# Shaping a nanobody against a DUF3489 protein

Our target was a small protein from Alphaproteobacteria that contains DUF3489, a domain of unknown function.

Target sequence: MSDADDRIEIESITSPNHVQRVNRAKYMAMREALLPVLPKTAPGVTVAEAKAALLDHLSPDLFPGGAKAGWWLKAVQLDLEAKGVIARGSAKPVRLYRCA

Starting nanobody: QVQLVESGGGLVQAGGSLRLSCAASGFTSSIVYMAWYRQAPGKEREWVAAIPIASSLTKYADSVKGRFTISRDNAKNTVYLQMNSLKPEDTAVYYCYVIAGSKYWGQGTQVTVSA

Backbone model:
């Protein structure tokens, strides 16, 4: 597998001019864990609730002991928001939901 | 006050069935996630089945897929685990798990499957 196939470009809604290349396997594992715990309608669930729901669904090979799960959750969240796959409400704490 | 009341455990022969229930009450926050975990003697607690708010996205551990079914009755705030084709390796204490602002665990109900 080439380096291009091992990496995926991500954006950030909070840093719109910044594009990173990150590990594809870890990104996709977090994305697959996150999306099913988010509702399809506002106001959604808090980031803390989503993290709690997804932790036991992460591959232990990719996230040993849950290491870096918080960083990867934030990276995937901000990317999916930037790409319009998920959205946040205006209230605090931040709540997330899937776009239609 | 928050309560999770589990029921339905017991002793059953291999190949048999049990239905676990967990009735949730006293929550002031909306329940966003319900799941079943289990812990066999000498082993760590493991996830078995989950039902998030979007119940069309139920998930199962590979070891129980096709044999167990998780469901939710929103009117009763109750989650169920229908366990069919039980095997001795399913023997464990089964715990109800709820996320509603915070994380909540039930007291557990023993399931014992004899050969």
């Amino acid at each position: 597998m080439s380096d291009a196939d091992d990496r995926i470009e991500i954006e950030s809604i909070t840093s719109p001019n910044h594009v990173q290349r990150v590990n594809r396997a870890k990104y996709m594992a977090m994305r697959e864990a996150l999306l099913p715990v988010l509702p399809k309608t506002a106001p959604g669930v808090t980031v803390a609730e989503a993290k709690a729901a997804l932790l036991d669904h992460l591959s232990p090979d990719l996230f040993p002991g849950g290491a870096k799960a918080g960083w990867w959750l934030k990276a995937v969240q901000l990317d999916l928001e930037a790409k319009g796959v998920i959205a946040r409400g205006s209230a605090k704490p931040v709540r997330l939901y899937r776009c239609a | 006050q928050v309560q999770l009341v589990e029921s339905g455990g017991g002793l059953v022969q291999a190949g048999g069935s049990l239905r676990l229930s967990c009735a949730a009450s006293g929550f002031t926050s909306s329940i966003v996630y319900m799941a079943w975990y289990r812990q066999a003697p000498g082993k760590e607690r493991e996830w078995v089945a989950a039902i998030p708010i979007a119940s069309s996205l139920t998930k199962y551990a590979d070891s129980v897929k096709g044999r167990f079914t998780i469901s939710r009755d929103n009117a009763k705030n109750t989650v169920y685990l229908q366990m069919n084709s039980l095997k001795p390796e399913d023997t464990a204490v089964y715990y109800c798990y709820v996320i509603a602002g915070s994380k909540y665990w039930g007291q557990g109900t023993q399931v014992t499957v004899s050969a």

The site lay mostly on the target's helices, at Pro36, Val37, Glu49, Ala52, Ala53, Asp56 and His57, with Leu38, Pro39 and Val45 in loops. Every structure and outcome here was predicted by computation, and none was measured in an experiment.

A script made each change to the running best, which at first was the starting nanobody. Residues were numbered sequentially along each chain, without an antibody numbering scheme.

## Around the binding loops

We began with Ile99→Leu in CDR3, the nanobody's third binding loop. The starting design could not be placed reliably on the target, so Ile99 had no known partners. The result was a predicted loss. The variant's placement was also uncertain, leaving no contacts to explain it.

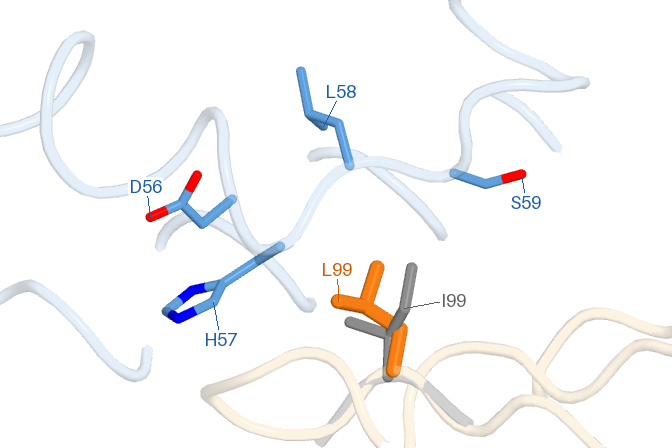
Ile99→Leu is shown near target Asp56, His57 and Leu58, with the old binder laid onto the new pose, the old side chain gray, the new one orange and target residues blue. Here and below, any dashes link polar atoms that lie close in one sampled model; the text goes by what most predictions agree on, which may be fewer bonds.

Gly101→Leu added a side chain at another CDR3 position with no established contacts. The prediction hardly moved. There was still no dependable binding mode, and glycine stayed.

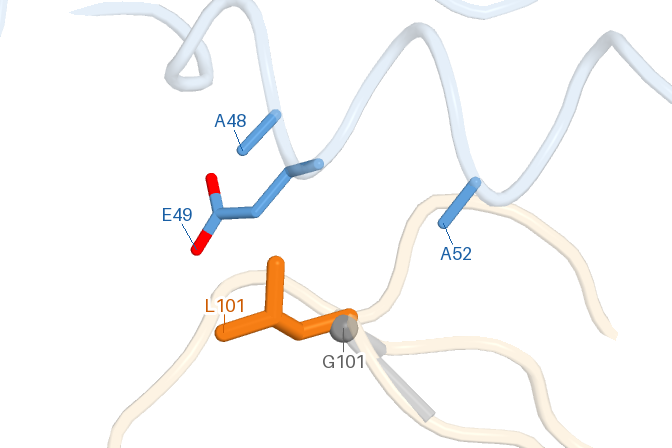
Gly101→Leu appears with target Ala48, Glu49 and Ala52, the old binder laid onto the new pose.

In CDR2, Lys59→Ser shortened a positively charged residue whose partners were likewise unknown. This brought a predicted loss, and the complex was too uncertain to suggest why.

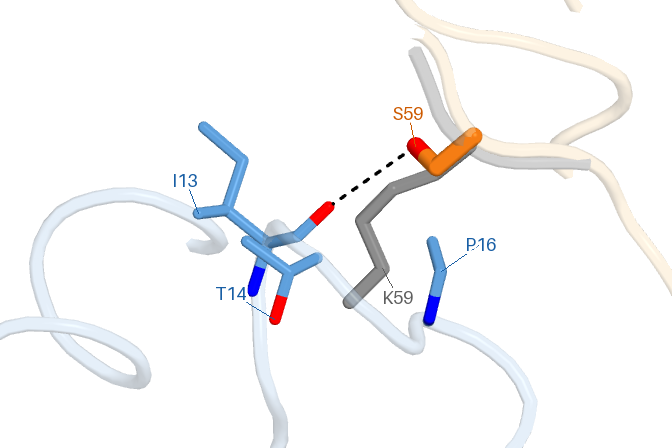
Lys59→Ser appears with target Ile13, Thr14 and Pro16, the old binder laid onto the new pose.

Val32→Ile enlarged a CDR1 side chain, again with no trustworthy contacts beforehand. A predicted loss followed, with the variant's position on the target unresolved.

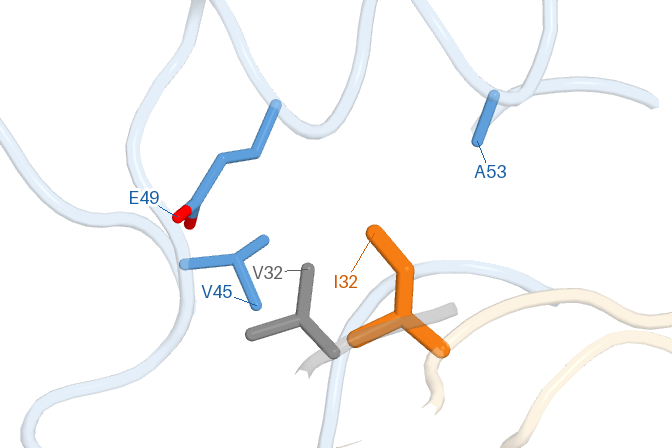
Val32→Ile is shown with target Val45, Glu49 and Ala53.

Ile99→Val trimmed a carbon from the still unplaced CDR3 isoleucine. It came out as a predicted loss, without a reliable structure to interpret, and the starting nanobody remained the running best.

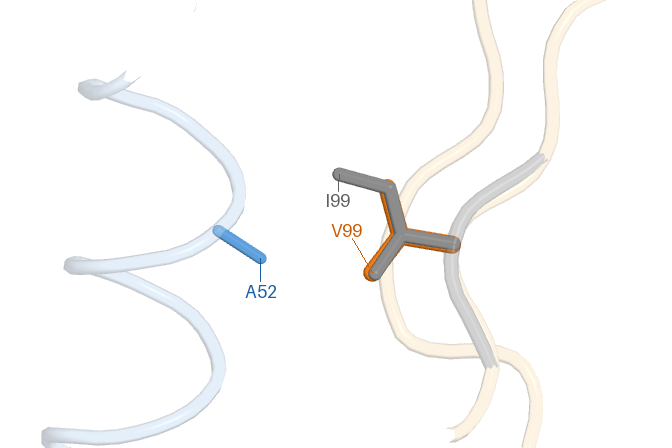
Ile99→Val appears beside target Ala52, the old binder laid onto the new pose.

Pro52→Val replaced a CDR2 proline that had no assignable partners. The predicted gain was large, and this variant became the running best. The nanobody now had a credible placement, with Val52 resting against target Val37. Proline restricts the backbone, so valine may have let the loop settle differently while also supplying a hydrophobic contact.

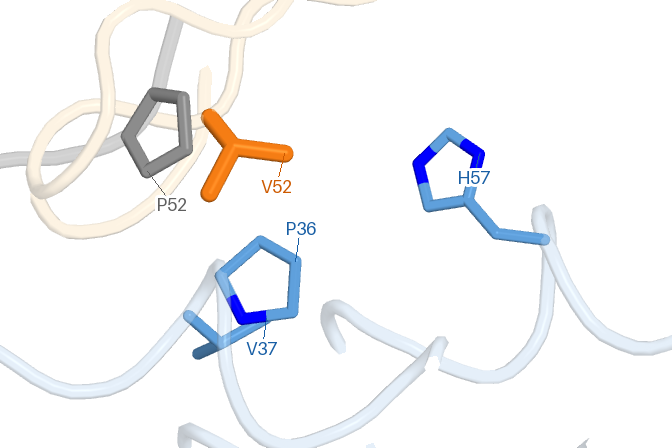
Pro52→Val is shown with target Pro36, Val37 and His57.

## CDR2 and the surface from Pro39 to His57

Ala50→Ser added a hydroxyl to a CDR2 residue that only grazed target His57. It gave a predicted gain and was carried forward with Val52.

Ser50 now hydrogen-bonded to target Asp56, as did the nanobody's framework residue Trp47. Binder Lys59 bonded to the backbone of that aspartate, and binder Leu57 settled against target His57. In exchange, binder Tyr33 lost its packing and hydrogen bond with His57, and binder Tyr37 lost its bond to Asp56. A small hydroxyl suits a carboxylate, though the benefit probably reflected this whole rearrangement.

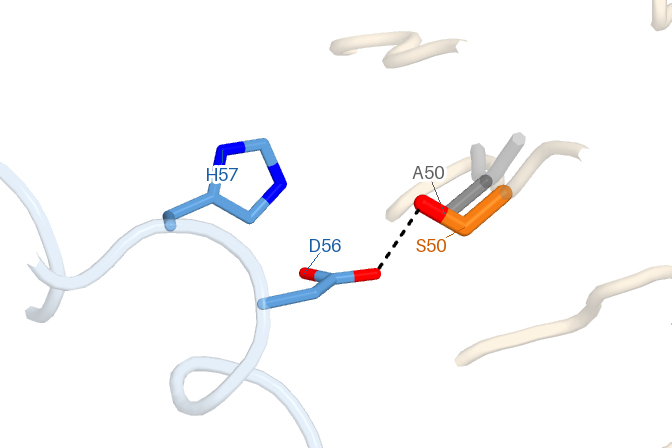
Ala50→Ser is shown with target Asp56 and His57.

Ala54→Val put a branched side chain where alanine lay against target Pro39. Here we saw a predicted loss. Valine touched both Val37 and Pro39 on the target, so an added contact was no guarantee of improvement. Its bulk may have crowded the loop.

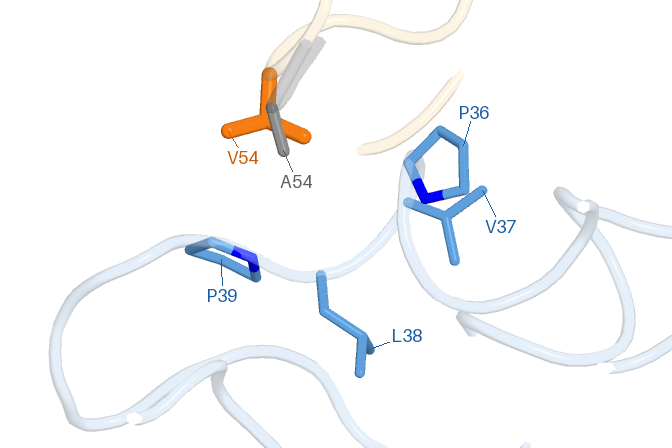
Ala54→Val is shown with target Pro36, Val37, Leu38 and Pro39.

Lys59→Asn replaced the lysine that bonded to the target's Asp56 backbone and leaned on His57. The outcome was a predicted loss. Asparagine kept both interactions, so the contacts did not explain it. Lysine's length or charge may have mattered, which would also fit the earlier serine result.

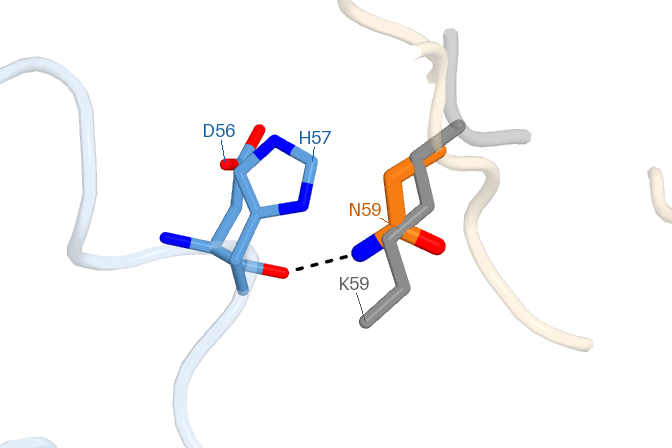
Lys59→Asn is shown with target Asp56 and His57.

## The helix from Glu49 to His57 and its surroundings

In CDR1, Ser30→Asn altered a residue that just brushed target Glu49. Predicted binding was essentially unchanged, and serine stayed. Asparagine made the same glancing contact, suggesting a peripheral position.

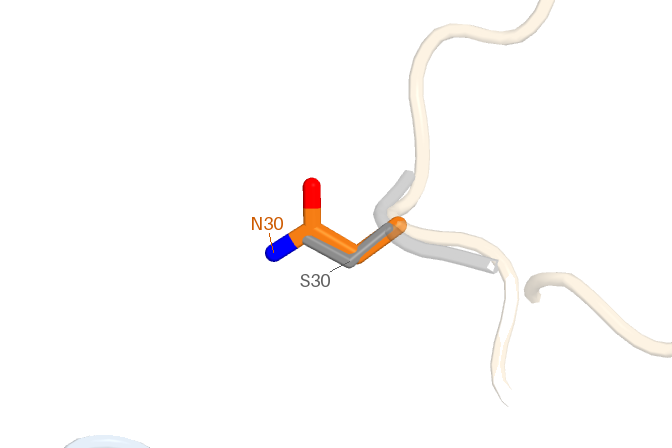
Ser30→Asn is shown with no target residue near enough to draw.

Tyr33→Arg exchanged a CDR1 ring that lay against target Ala53 and Asp56 and hydrogen-bonded to the latter. This produced a large predicted loss, and the nanobody could no longer be placed with confidence. Arginine might seem a natural partner for aspartate, but it probably could not reproduce tyrosine's combination of a broad ring and a well-positioned hydroxyl.

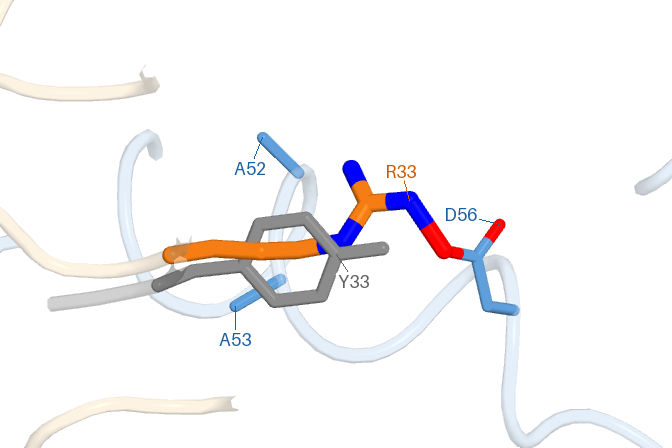
Tyr33→Arg is shown with target Ala52, Ala53 and Asp56.

Ile99→Phe introduced a ring where isoleucine nestled against target Glu49, Ala52 and Ala53. The predicted loss was large, and the binding mode became uncertain. Alanines let a partner come close to a helix, and phenylalanine was plausibly too bulky for that fit. The earlier leucine and valine losses, though from uncertain complexes, hinted that shape mattered as well as size.

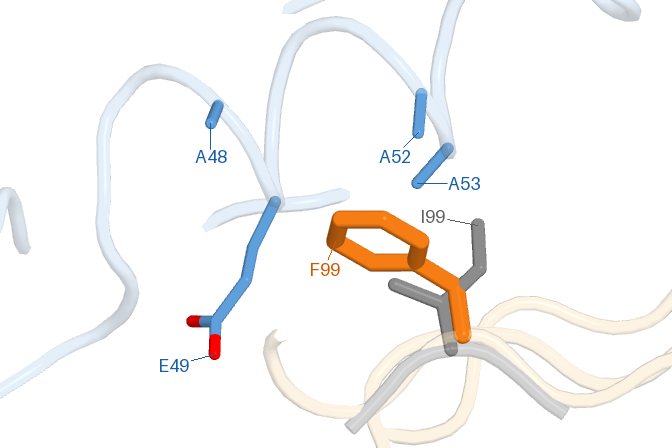
Ile99→Phe is shown with target Ala48, Glu49, Ala52 and Ala53.

Back in CDR2, Ala54→Lys placed a long, charged side chain at the contact with target Pro39. A large predicted loss resulted, with no reliable placement. Together with the valine variant, this suggested that the position had little room to spare.

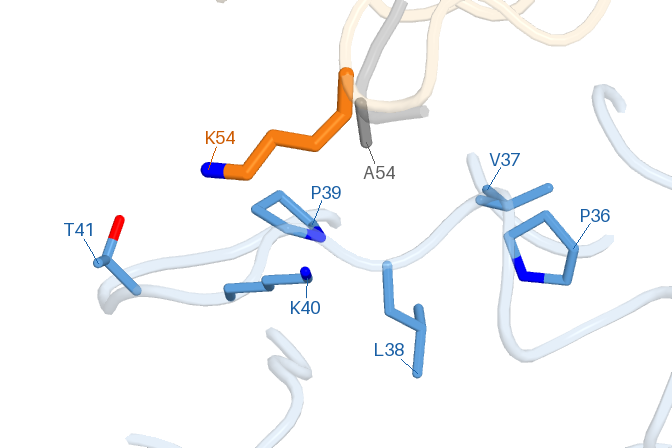
Ala54→Lys appears with target residues Pro36 through Thr41, the variant laid onto the earlier design's pose.

Ala100→Ser added a hydroxyl to a CDR3 residue that scarcely reached target Glu49. There was no appreciable predicted gain or loss, so alanine stayed. Serine also only skimmed Glu49, apparently finding no useful hydrogen bond there.

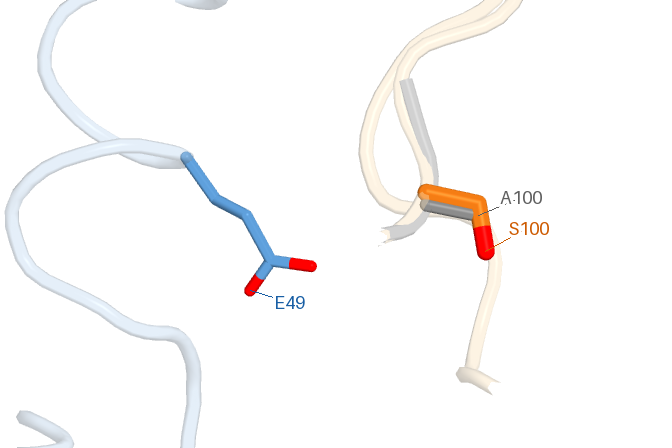
Ala100→Ser is shown beside target Glu49.

## CDR2 around Pro36, Val37 and His57

Leu57→Ile moved the branch point of a binder side chain that touched target Pro36 and His57. For so modest a change, the predicted loss was large. Isoleucine kept the Pro36 contact but lost His57. The hydrogen bond from binder Ser50 also moved from target Asp56 to His57, and that from binder Lys59 shifted likewise along the target backbone. Branching nearer the main chain may have nudged CDR2 out of register.

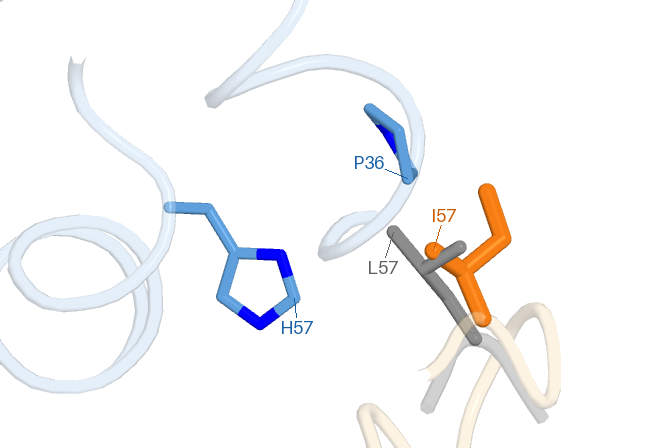
Leu57→Ile is shown with target Pro36 and His57.

Val52→Leu lengthened the side chain resting on target Val37. A predicted gain made this variant the running best. Leucine kept Val37 and also reached target Pro36, Ala53 and His57. Its extra length probably filled the space between these helical stretches more completely.

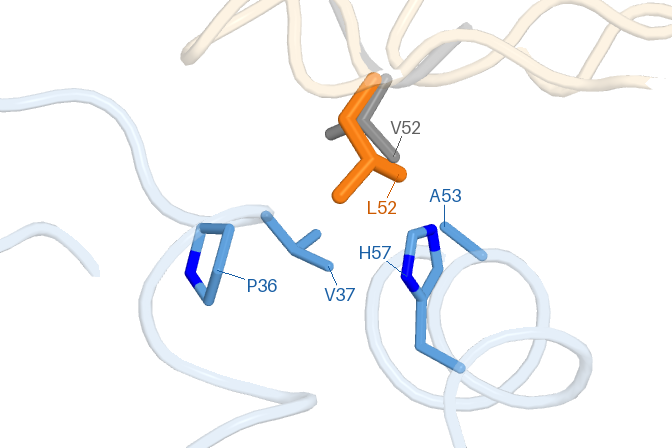
Val52→Leu is shown with target Pro36, Val37, Ala53 and His57.

Ser50→Arg put a positive charge in place of the hydroxyl bonded to target Asp56. The change caused a large predicted loss. Arginine lay against target His57 instead of pairing with the aspartate. Binder Tyr33 and Trp47 both lost their hydrogen bonds to Asp56 and picked up contacts with His57, and Tyr33 also stopped packing against Asp56. The long side chain seemed to disrupt a network that serine fitted neatly.

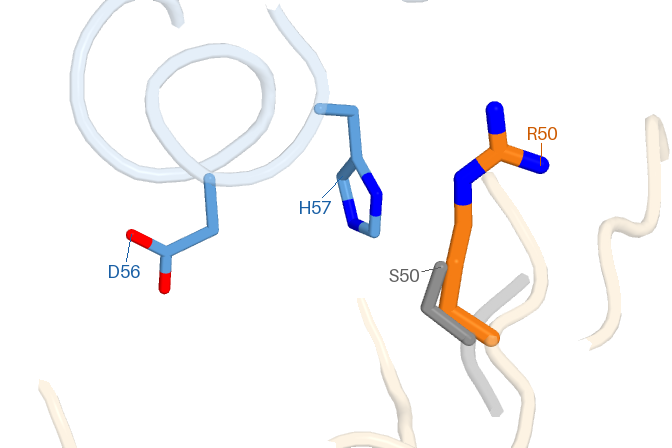
Ser50→Arg is shown with target Asp56 and His57.

Leu52→Gln brought a polar amide to the spot where leucine met target Pro36, Val37, Ala53 and His57. It led to a large predicted loss, and no dependable placement remained. Burying an amide without suitable hydrogen-bond partners is costly, which likely counted against it on this mostly nonpolar patch.

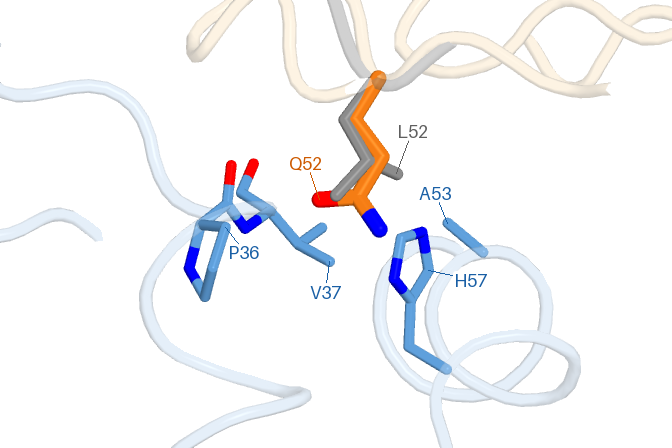
Leu52→Gln appears with target Pro36, Val37, Ala53 and His57, the variant laid onto the earlier design's pose.

## The whole interface

The best design overall carried Ala50→Ser and Pro52→Leu, the latter reached by way of valine. It showed a large predicted gain over the start and a confidently modelled interface.

Final nanobody: QVQLVESGGGLVQAGGSLRLSCAASGFTSSIVYMAWYRQAPGKEREWVASILIASSLTKYADSVKGRFTISRDNAKNTVYLQMNSLKPEDTAVYYCYVIAGSKYWGQGTQVTVSA

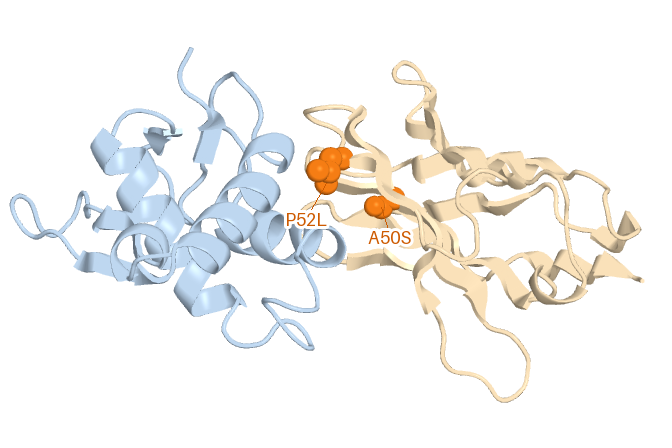
The final complex is shown with the target pale blue, the binder pale orange and the side chains that differ from the start as orange spheres.

So what did this target want? The predictions favored a hydrophobic side chain at binder position 52, with leucine the best of those tried, spanning target Pro36, Val37, Ala53 and His57. Around target Asp56, they favored neutral hydrogen-bond donors: a small serine at binder position 50, joined by the aromatic Tyr33 and Trp47.

Elsewhere in CDR2, they favored a small Ala54 against target Pro39, Leu57 against target Pro36 and His57, and a long Lys59, which in the final model lay against target Asp56 and His57. In CDR3, isoleucine was preferred at position 99, over target Glu49, Ala52 and Ala53. Binder Val32 added packing against target Val45 and Glu49, binder Ser55 bonded to the target's Pro36 backbone, and the backbone of binder Gly101 bonded to Glu49. Binder positions 30 and 100 tolerated the small polar changes tried, without benefit.

The predictions argued against extra bulk at binder position 54, a polar amide at 52, and altered branching or size at 57 and 99. They also disfavored arginine at 33 or 50, where fit appeared to matter more than offering the target's aspartate an opposite charge.